# Editing a nanobody against a HEAT repeat protein

The target is a HEAT repeat domain-containing protein from Chitinophagaceae.

Target sequence: MKTHQELFNDLKQKSFSLKIEAIKQLEAVALSEPEIIVAHYPELFELLRSDKPKLKWGVTILISMTVQLAPETVFEQLGLLAEVADGESVIARDHYVKILAYLSAFSNYKETCIPLLLDEVLKSPLNQLPSYAETAAKAIEKEDAQQLSAIITARLPEISDWPPKTKRLEKVLKTLKIK

Starting nanobody, numbered sequentially along the chain: QVQLQESGGGLVMTGGSLRLSCAVSGRTFNRLTIAWFRQAPGKEREFVSGMNVLVGRTYSADSVKDRFTISRDKTKNTVYLQMNSLKPEDTAVYYCAAVRGIFPSQISLPGEYDYWGQGTQVTVSS

Every structure and outcome here is predicted by a model, not measured in an experiment.

## Step 1

True or false: giving the binder tyrosine in place of Arg100 and leucine in place of Pro104 strengthens predicted binding?

Result: False; predicted binding gets weaker. In the binder's CDR3 loop, Tyr100 still lies against target Glu111 but lacks arginine's complementary charge. Leu104 only grazes target Asp119 and Leu122, where proline fits closely, and binder Phe103 loses target Ile114. The starting sequence remains the working design.

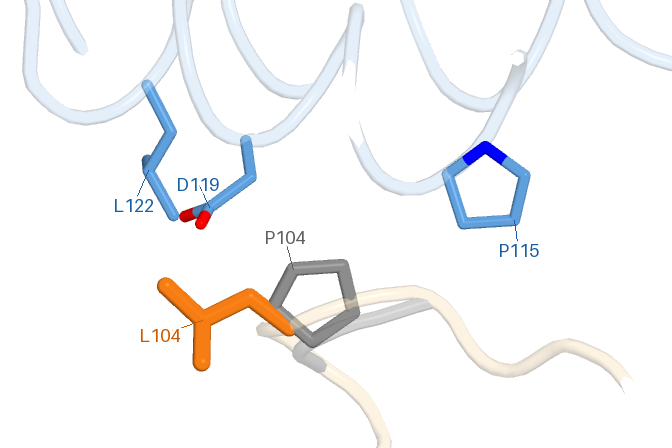
Leucine in place of Pro104, with the old side chain gray, the new one orange, and target Pro115, Asp119 and Leu122 blue. Throughout, dashed lines are the polar contacts of just the one model drawn; the discussion ignores those that don't recur across predictions.

## Step 2

Is modelled binding worse or better with phenylalanine in place of Leu54 and proline in place of Val55?

Result: Far worse, and both edits are dropped. The original CDR2 pair covers a largely nonpolar target patch of Phe75, Leu78, Gly79, Ala82 and Leu116. The variant cannot be placed reliably. The larger ring may crowd the patch, or proline may distort the loop.

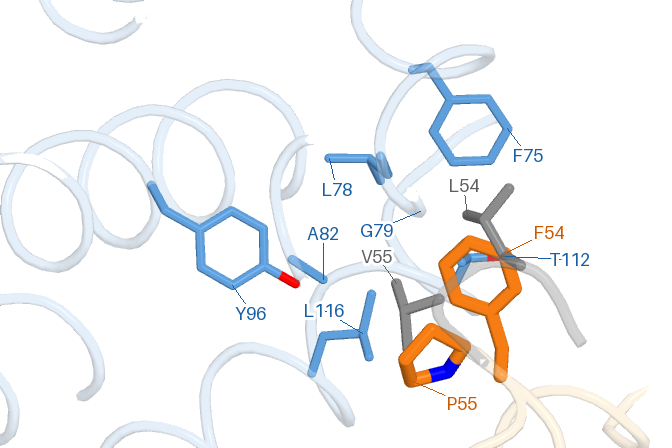
Phenylalanine in place of Leu54 and proline in place of Val55, with target Phe75, Leu78, Ala82 and Leu116.

## Step 3

Can a variant with isoleucine in place of Leu54 and glycine in place of Ile102 out-bind the working design in the model?

Result: Yes, it can, and both edits enter the working design. Ile54 keeps leucine's contacts with target Phe75 and Leu78, while position 102 only brushes target Pro115 either way. Binder Arg100 gains a salt bridge to target Glu111, and binder Pro104 trades target Leu122 for Pro115. Binder Tyr59 loses its hydrogen bond to target Asp119, and binder Phe103 leaves target Ile114. Glycine may let CDR3 settle more favorably, but the two edits' effects cannot be separated.

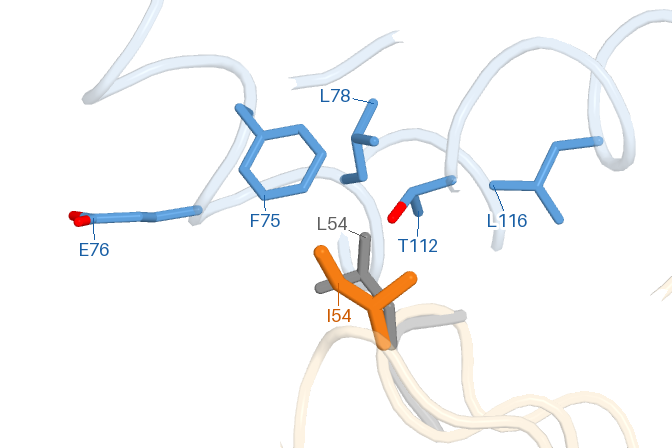
Isoleucine in place of Leu54, with target Phe75, Glu76 and Leu78.

## Step 4

Do serine in place of Arg31, leucine in place of Ile54 and lysine in place of Arg100 compromise predicted binding?

Result: Yes, severely, so none is kept. In CDR1, Arg31 rests on target Phe75 and hydrogen-bonds to the backbone of target Asn108; the short serine meets target Glu111 instead. Leu54 touches target Phe75 and Thr112 in a shifted pose, and binder Arg57 loses its salt bridge to target Asp119. Lys100 hardly reaches target Glu111, suggesting that positive charge alone does not secure that bridge.

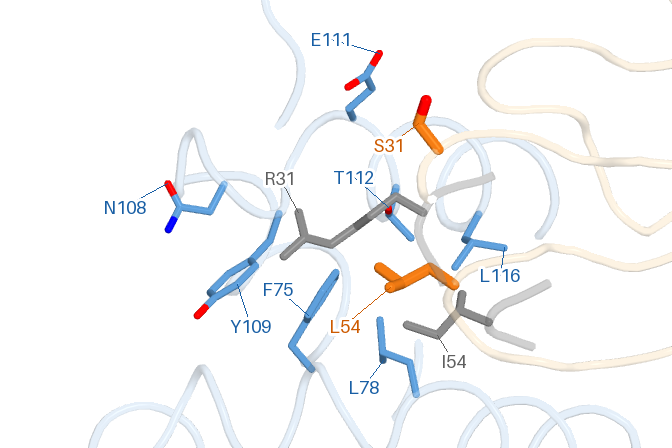
Leucine in place of Ile54 and serine in place of Arg31, with target Phe75, Asn108, Glu111 and Thr112.

## Step 5

True or false: isoleucine in place of Gly102 and leucine in place of Gln106 strengthen computed binding?

Result: False; computed binding weakens, and the working design stands. Position 102 still only skims target Pro115, and Leu106 gives up glutamine's faint touch on target Gln147. Binder Pro104 loses the contact with target Pro115 that appears in step 3, consistent with glycine helping through loop shape.

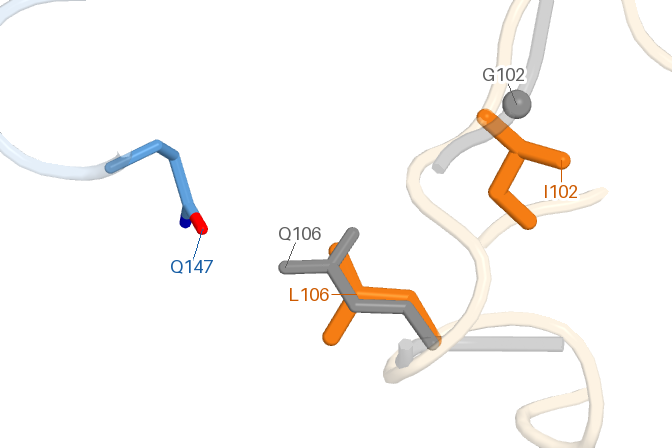
Isoleucine in place of Gly102 and leucine in place of Gln106, with target Gln147.

## Step 6

Is predicted binding worse or better with valine in place of Ile54 and tyrosine in place of Arg100?

Result: Much worse, and neither is retained. The smaller valine loses target Phe75 and scarcely meets Leu78. The binder adopts another pose, with Tyr100 beside target Arg49, Leu80 and Glu83. Thinning a hydrophobic contact while removing the salt bridge to target Glu111 probably leaves too little to hold the original orientation.

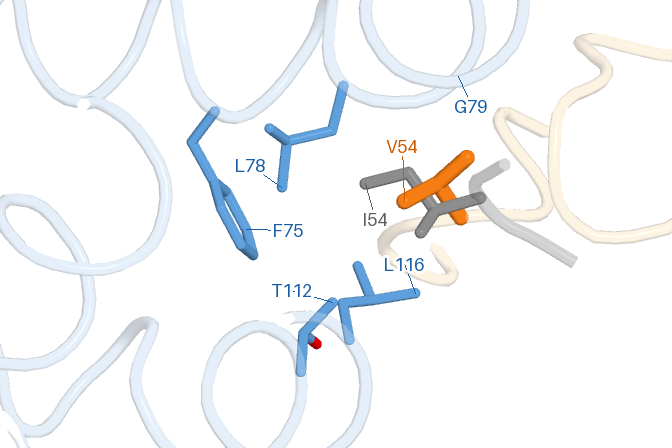
Valine in place of Ile54, with target Phe75, Leu78, Gly79 and Thr112.

## Step 7

Is a variant with arginine in place of Ile54, tyrosine in place of Gly101 and lysine in place of Ser105 expected to out-bind the working design?

Result: No, it falls far short and is discarded. No dependable pose emerges. Arginine would bring charge against target Phe75 and Leu78, tyrosine would add bulk near target Glu111, and lysine removes the hydroxyl that can hydrogen-bond to target Gln147. Any of these could contribute.

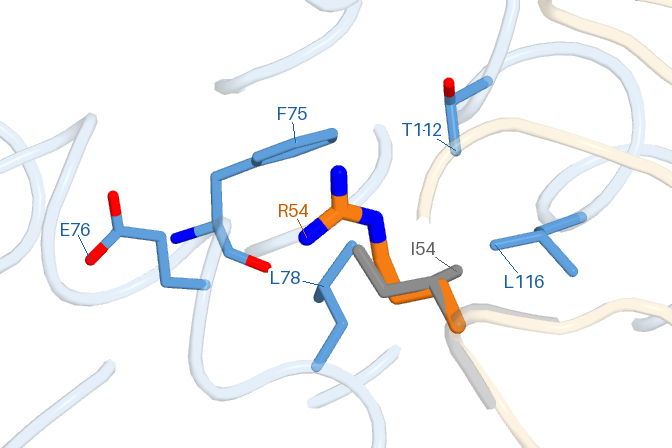
Arginine in place of Ile54, overlaid on the earlier pose, with target Phe75, Glu76 and Leu78.

## Step 8

Do tyrosine in place of Phe103 and isoleucine in place of Ser105 compromise modelled binding?

Result: Yes, they do, and both are set aside. Tyr103 keeps the ring's contacts with target Pro115, Leu118 and Gln147 and adds a hydrogen bond to target Asp144. Binder Tyr59 also regains its bond to target Asp119. Ile105, however, cannot replace serine's hydrogen bond to target Gln147. That loss may matter, and the new bonds may not repay the cost of stripping water from polar groups.

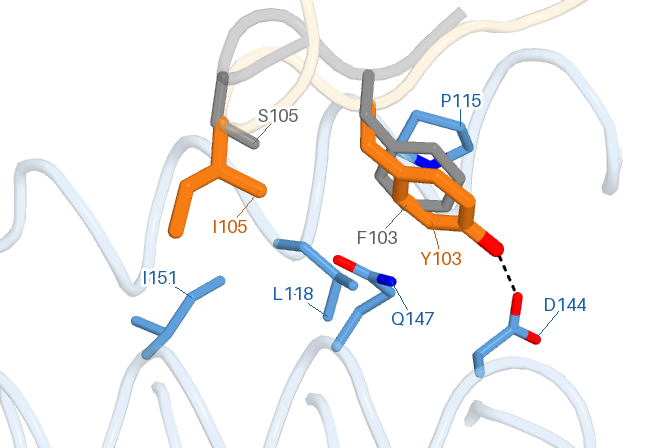
Tyrosine in place of Phe103 and isoleucine in place of Ser105, with target Pro115, Leu118, Asp144 and Gln147.

## Step 9

True or false: tyrosines in place of both Arg100 and Phe103 strengthen predicted binding?

Result: False; predicted binding is far weaker, so the working design stays. The pose shifts and neither tyrosine holds a lasting contact. Gone are the salt bridge to target Glu111 and the ring's seat on target Pro115, Leu118 and Gln147. Each tyrosine keeps contact in an earlier variant, so altering both sites together may be especially costly.

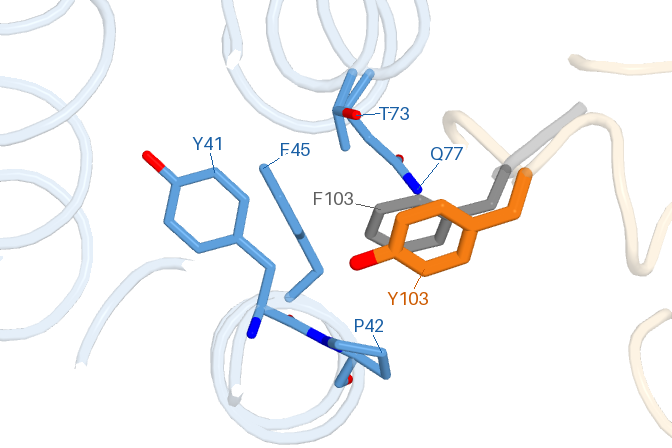
Tyrosine in place of Phe103, with the old binder overlaid on the variant's pose near target Tyr41, Pro42 and Phe45.

## Step 10

Is computed binding worse or better with tyrosine in place of Arg31, serine in place of Arg57 and phenylalanine in place of Arg100?

Result: Worse by a wide margin, and the arginines stay. Arg57 in CDR2 bridges to target Asp86, Asp119 and Glu120, whereas Ser57 finds no stable partner. The binder docks differently, with Tyr31 hydrogen-bonding to target Asp86 and Phe100 against target Glu83. Neutral side chains seem poor substitutes for the salt bridges on this acidic surface.

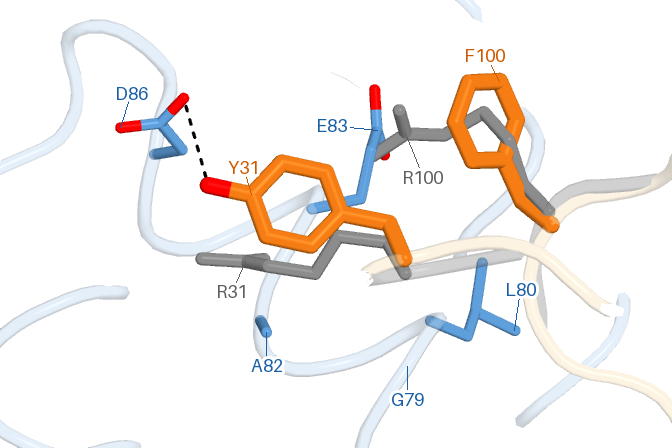
Tyrosine in place of Arg31 and phenylalanine in place of Arg100, with the old binder overlaid on the variant's pose near target Ala82, Glu83 and Asp86.

## Step 11

Can a variant with phenylalanine in place of Tyr59 and leucine in place of Gln106 out-bind the working design in the model?

Result: No, it roughly ties and is not adopted. Phe59 loses only a marginal touch on target Asp119, while Leu106 leaves the edge of target Gln147 for the nonpolar Leu122. As the pose shifts, binder Arg31 exchanges target Phe75 and Asn108 for a salt bridge to Glu111. Gains and losses appear to cancel.

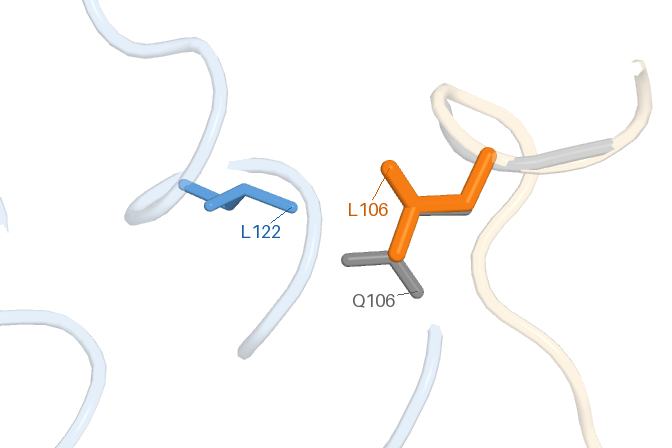
Leucine in place of Gln106, with the old binder overlaid on the variant's pose near target Leu122.

## Step 12

Do glutamine in place of Arg100 and histidine in place of Gly101 compromise predicted binding?

Result: Yes, greatly, and both are dropped. The variant's placement is uncertain. Neutral glutamine cannot form arginine's salt bridge to target Glu111, and histidine may crowd or strain the loop where glycine just skirts that same residue.

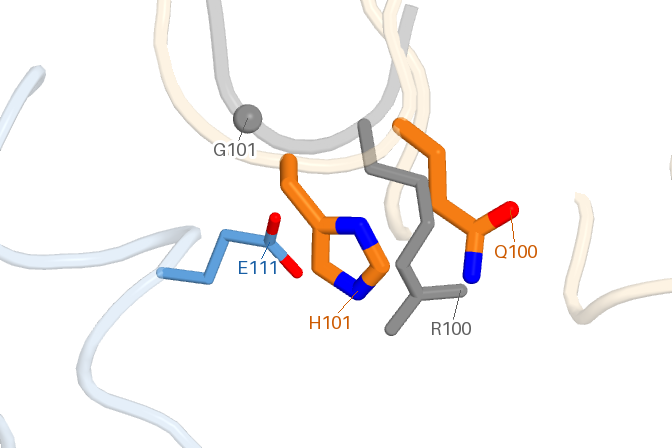
Glutamine in place of Arg100 and histidine in place of Gly101, overlaid on the earlier pose, with target Glu111.

## Step 13

True or false: tyrosine in place of Leu32, tyrosine in place of Phe103 and valine in place of Pro104 strengthen modelled binding?

Result: False; modelled binding drops sharply, and nothing carries forward. No convincing complex forms. Leu32 in CDR1 has no regular target contact, so its replacement may act indirectly. Pro104 lies against target Pro115 and Asp119, and its rigidity may help aim the neighboring Phe103 ring.

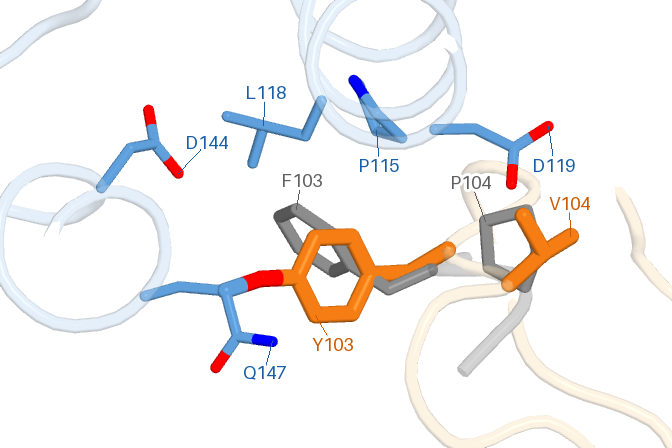
Tyrosine in place of Phe103 and valine in place of Pro104, with target Pro115, Leu118 and Asp119.

## Step 14

Is predicted binding worse or better with histidine in place of Arg31, tyrosine in place of Ser105 and leucine in place of Gln106?

Result: Better, and all three join the working design. His31 stays on target Phe75 and hydrogen-bonds to target Thr112 instead of the Asn108 backbone. Tyr105 gives up serine's bond to target Gln147 to lie against target Leu122, and binder Ile54 picks up target Glu76. Leu106 makes no persistent contact, so the two rings on nonpolar surfaces are the likelier contributors, though neither is tested alone.

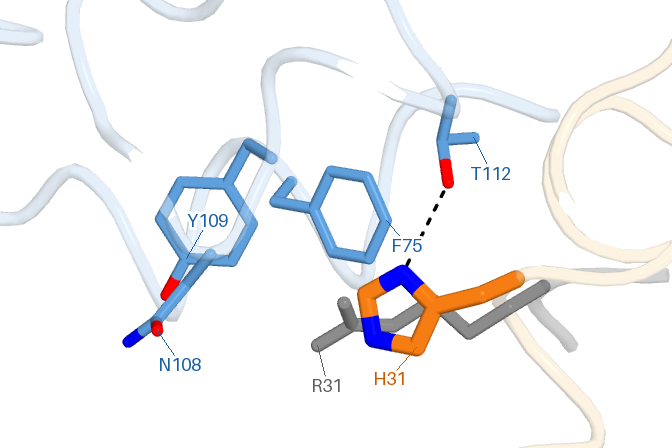
Histidine in place of Arg31, with target Phe75, Asn108 and Thr112.

## Step 15

Is a variant with leucine in place of His31 and serine in place of Gly102 expected to out-bind the working design?

Result: No, it falls far behind and is discarded. The model finds no reliable pose. Leucine could suit target Phe75, but its side chain cannot hydrogen-bond to target Thr112. Gly102 has little contact with target Pro115 to lose, so any cost from serine may come through loop shape.

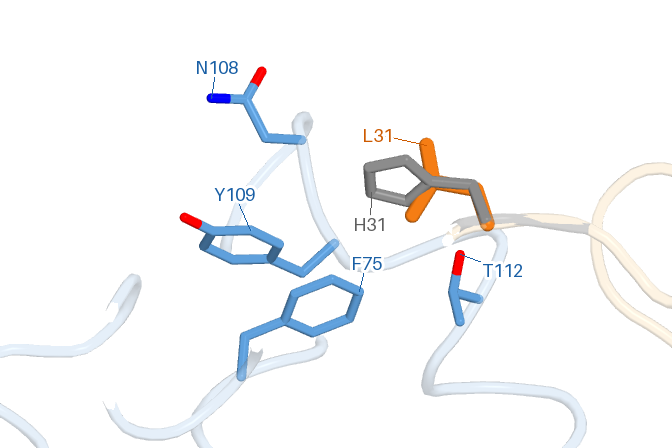
Leucine in place of His31, overlaid on the earlier pose, with target Phe75 and Thr112.

## Step 16

Do valine in place of Ile54, isoleucine in place of Phe103 and phenylalanine in place of Leu106 compromise computed binding?

Result: Yes, heavily, and none is kept. The pose is unresolved. Valine offers less surface to target Phe75 and Glu76, and isoleucine lacks the flat ring that covers target Pro115, Leu118 and Gln147. A ring at position 106, where leucine has no steady partner, apparently does not compensate.

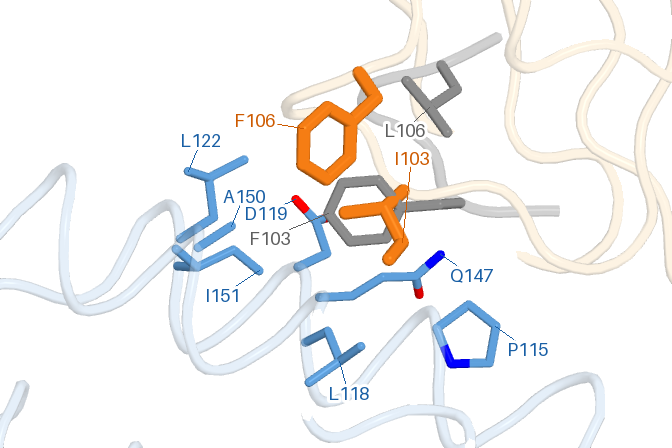
Isoleucine in place of Phe103 and phenylalanine in place of Leu106, with target Pro115, Leu118, Leu122 and Gln147.

## Step 17

True or false: serine in place of Gly102, aspartate in place of Phe103 and threonine in place of Tyr105 strengthen predicted binding?

Result: False; predicted binding is much weaker, and the working design is unchanged. The variant has no trustworthy pose. Aspartate would put a charge against nonpolar target Pro115 and Leu118, threonine may not reach target Leu122 as tyrosine does, and serine may restrict the loop.

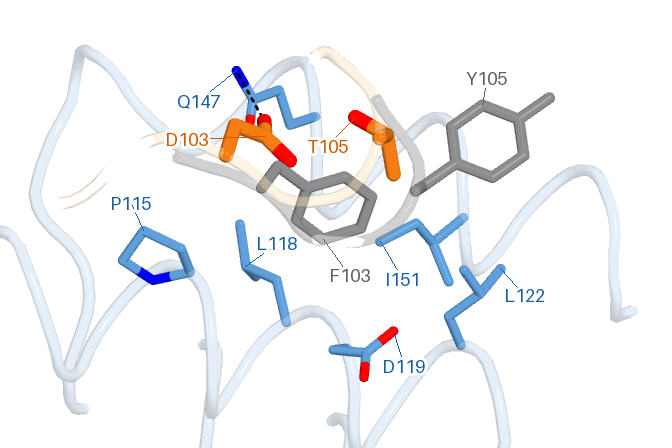
Aspartate in place of Phe103 and threonine in place of Tyr105, with target Pro115, Leu118 and Leu122.

## Step 18

Is modelled binding worse or better with phenylalanine in place of Ile54 and threonine in place of Arg57?

Result: Far worse, and both are rejected. In a different pose, Phe54 leaves target Phe75 and Glu76 for Leu78, Gly79, Ala82 and Leu116, the patch binder Val55 normally covers. Thr57 hydrogen-bonds to target Glu76, probably a poor exchange for arginine's salt bridges to target Asp86, Asp119 and Glu120.

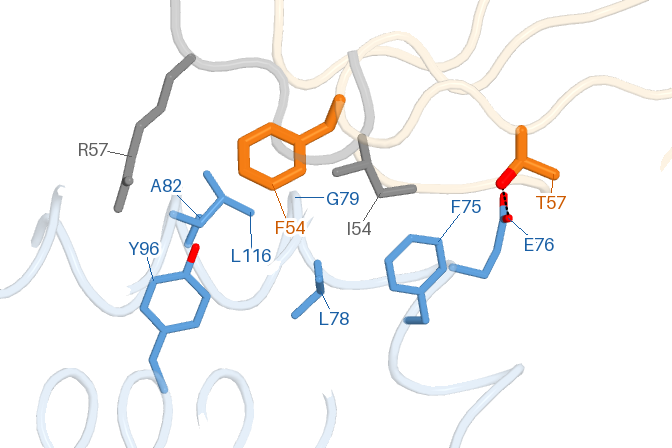
Phenylalanine in place of Ile54 and threonine in place of Arg57, with target Phe75, Glu76, Leu78 and Leu116.

## What the target asks of a binder

The best design comes from step 14 and is predicted to bind far better than the start. It carries Ile54 and Gly102 from step 3, plus His31, Tyr105 and Leu106.

Final sequence: QVQLQESGGGLVMTGGSLRLSCAVSGRTFNHLTIAWFRQAPGKEREFVSGMNVIVGRTYSADSVKDRFTISRDKTKNTVYLQMNSLKPEDTAVYYCAAVRGGFPYLISLPGEYDYWGQGTQVTVSS

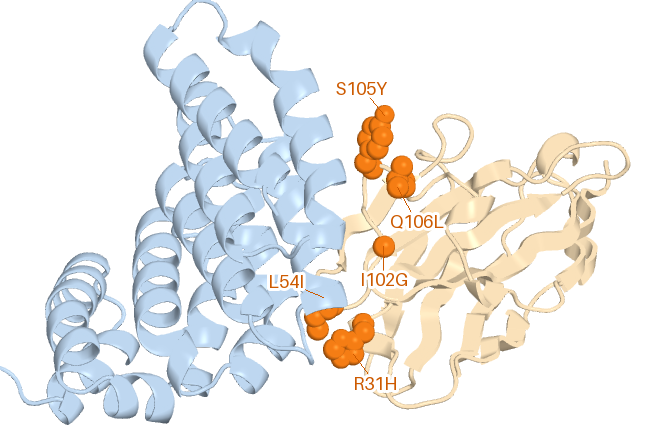
The final complex, with the target pale blue, the binder pale orange and side chains that differ from the start as orange spheres.

Because every step combines edits, preferences at single positions are inferences. On the target's nonpolar helical surfaces, the predictions favor closely fitted side chains: isoleucine at binder position 54 against target Phe75, valine at 55 against target Leu78, Ala82 and Leu116, and phenylalanine at 103 against target Pro115 and Leu118. Tyrosine at 105 extends this cover to target Leu122. Binder position 31 suits histidine or arginine, which can rest on target Phe75 while making a hydrogen bond.

For the acidic patches, the predictions favor arginine at binder position 57, facing target Asp86, Asp119 and Glu120, and at 100, facing target Glu111. They also favor keeping binder Gly101, Gly102 and Pro104, probably for loop shape.

The predictions argue against replacing either of those two arginines, putting a smaller, aromatic or charged residue at 54, or exchanging Phe103, even for a tyrosine that can add a hydrogen bond.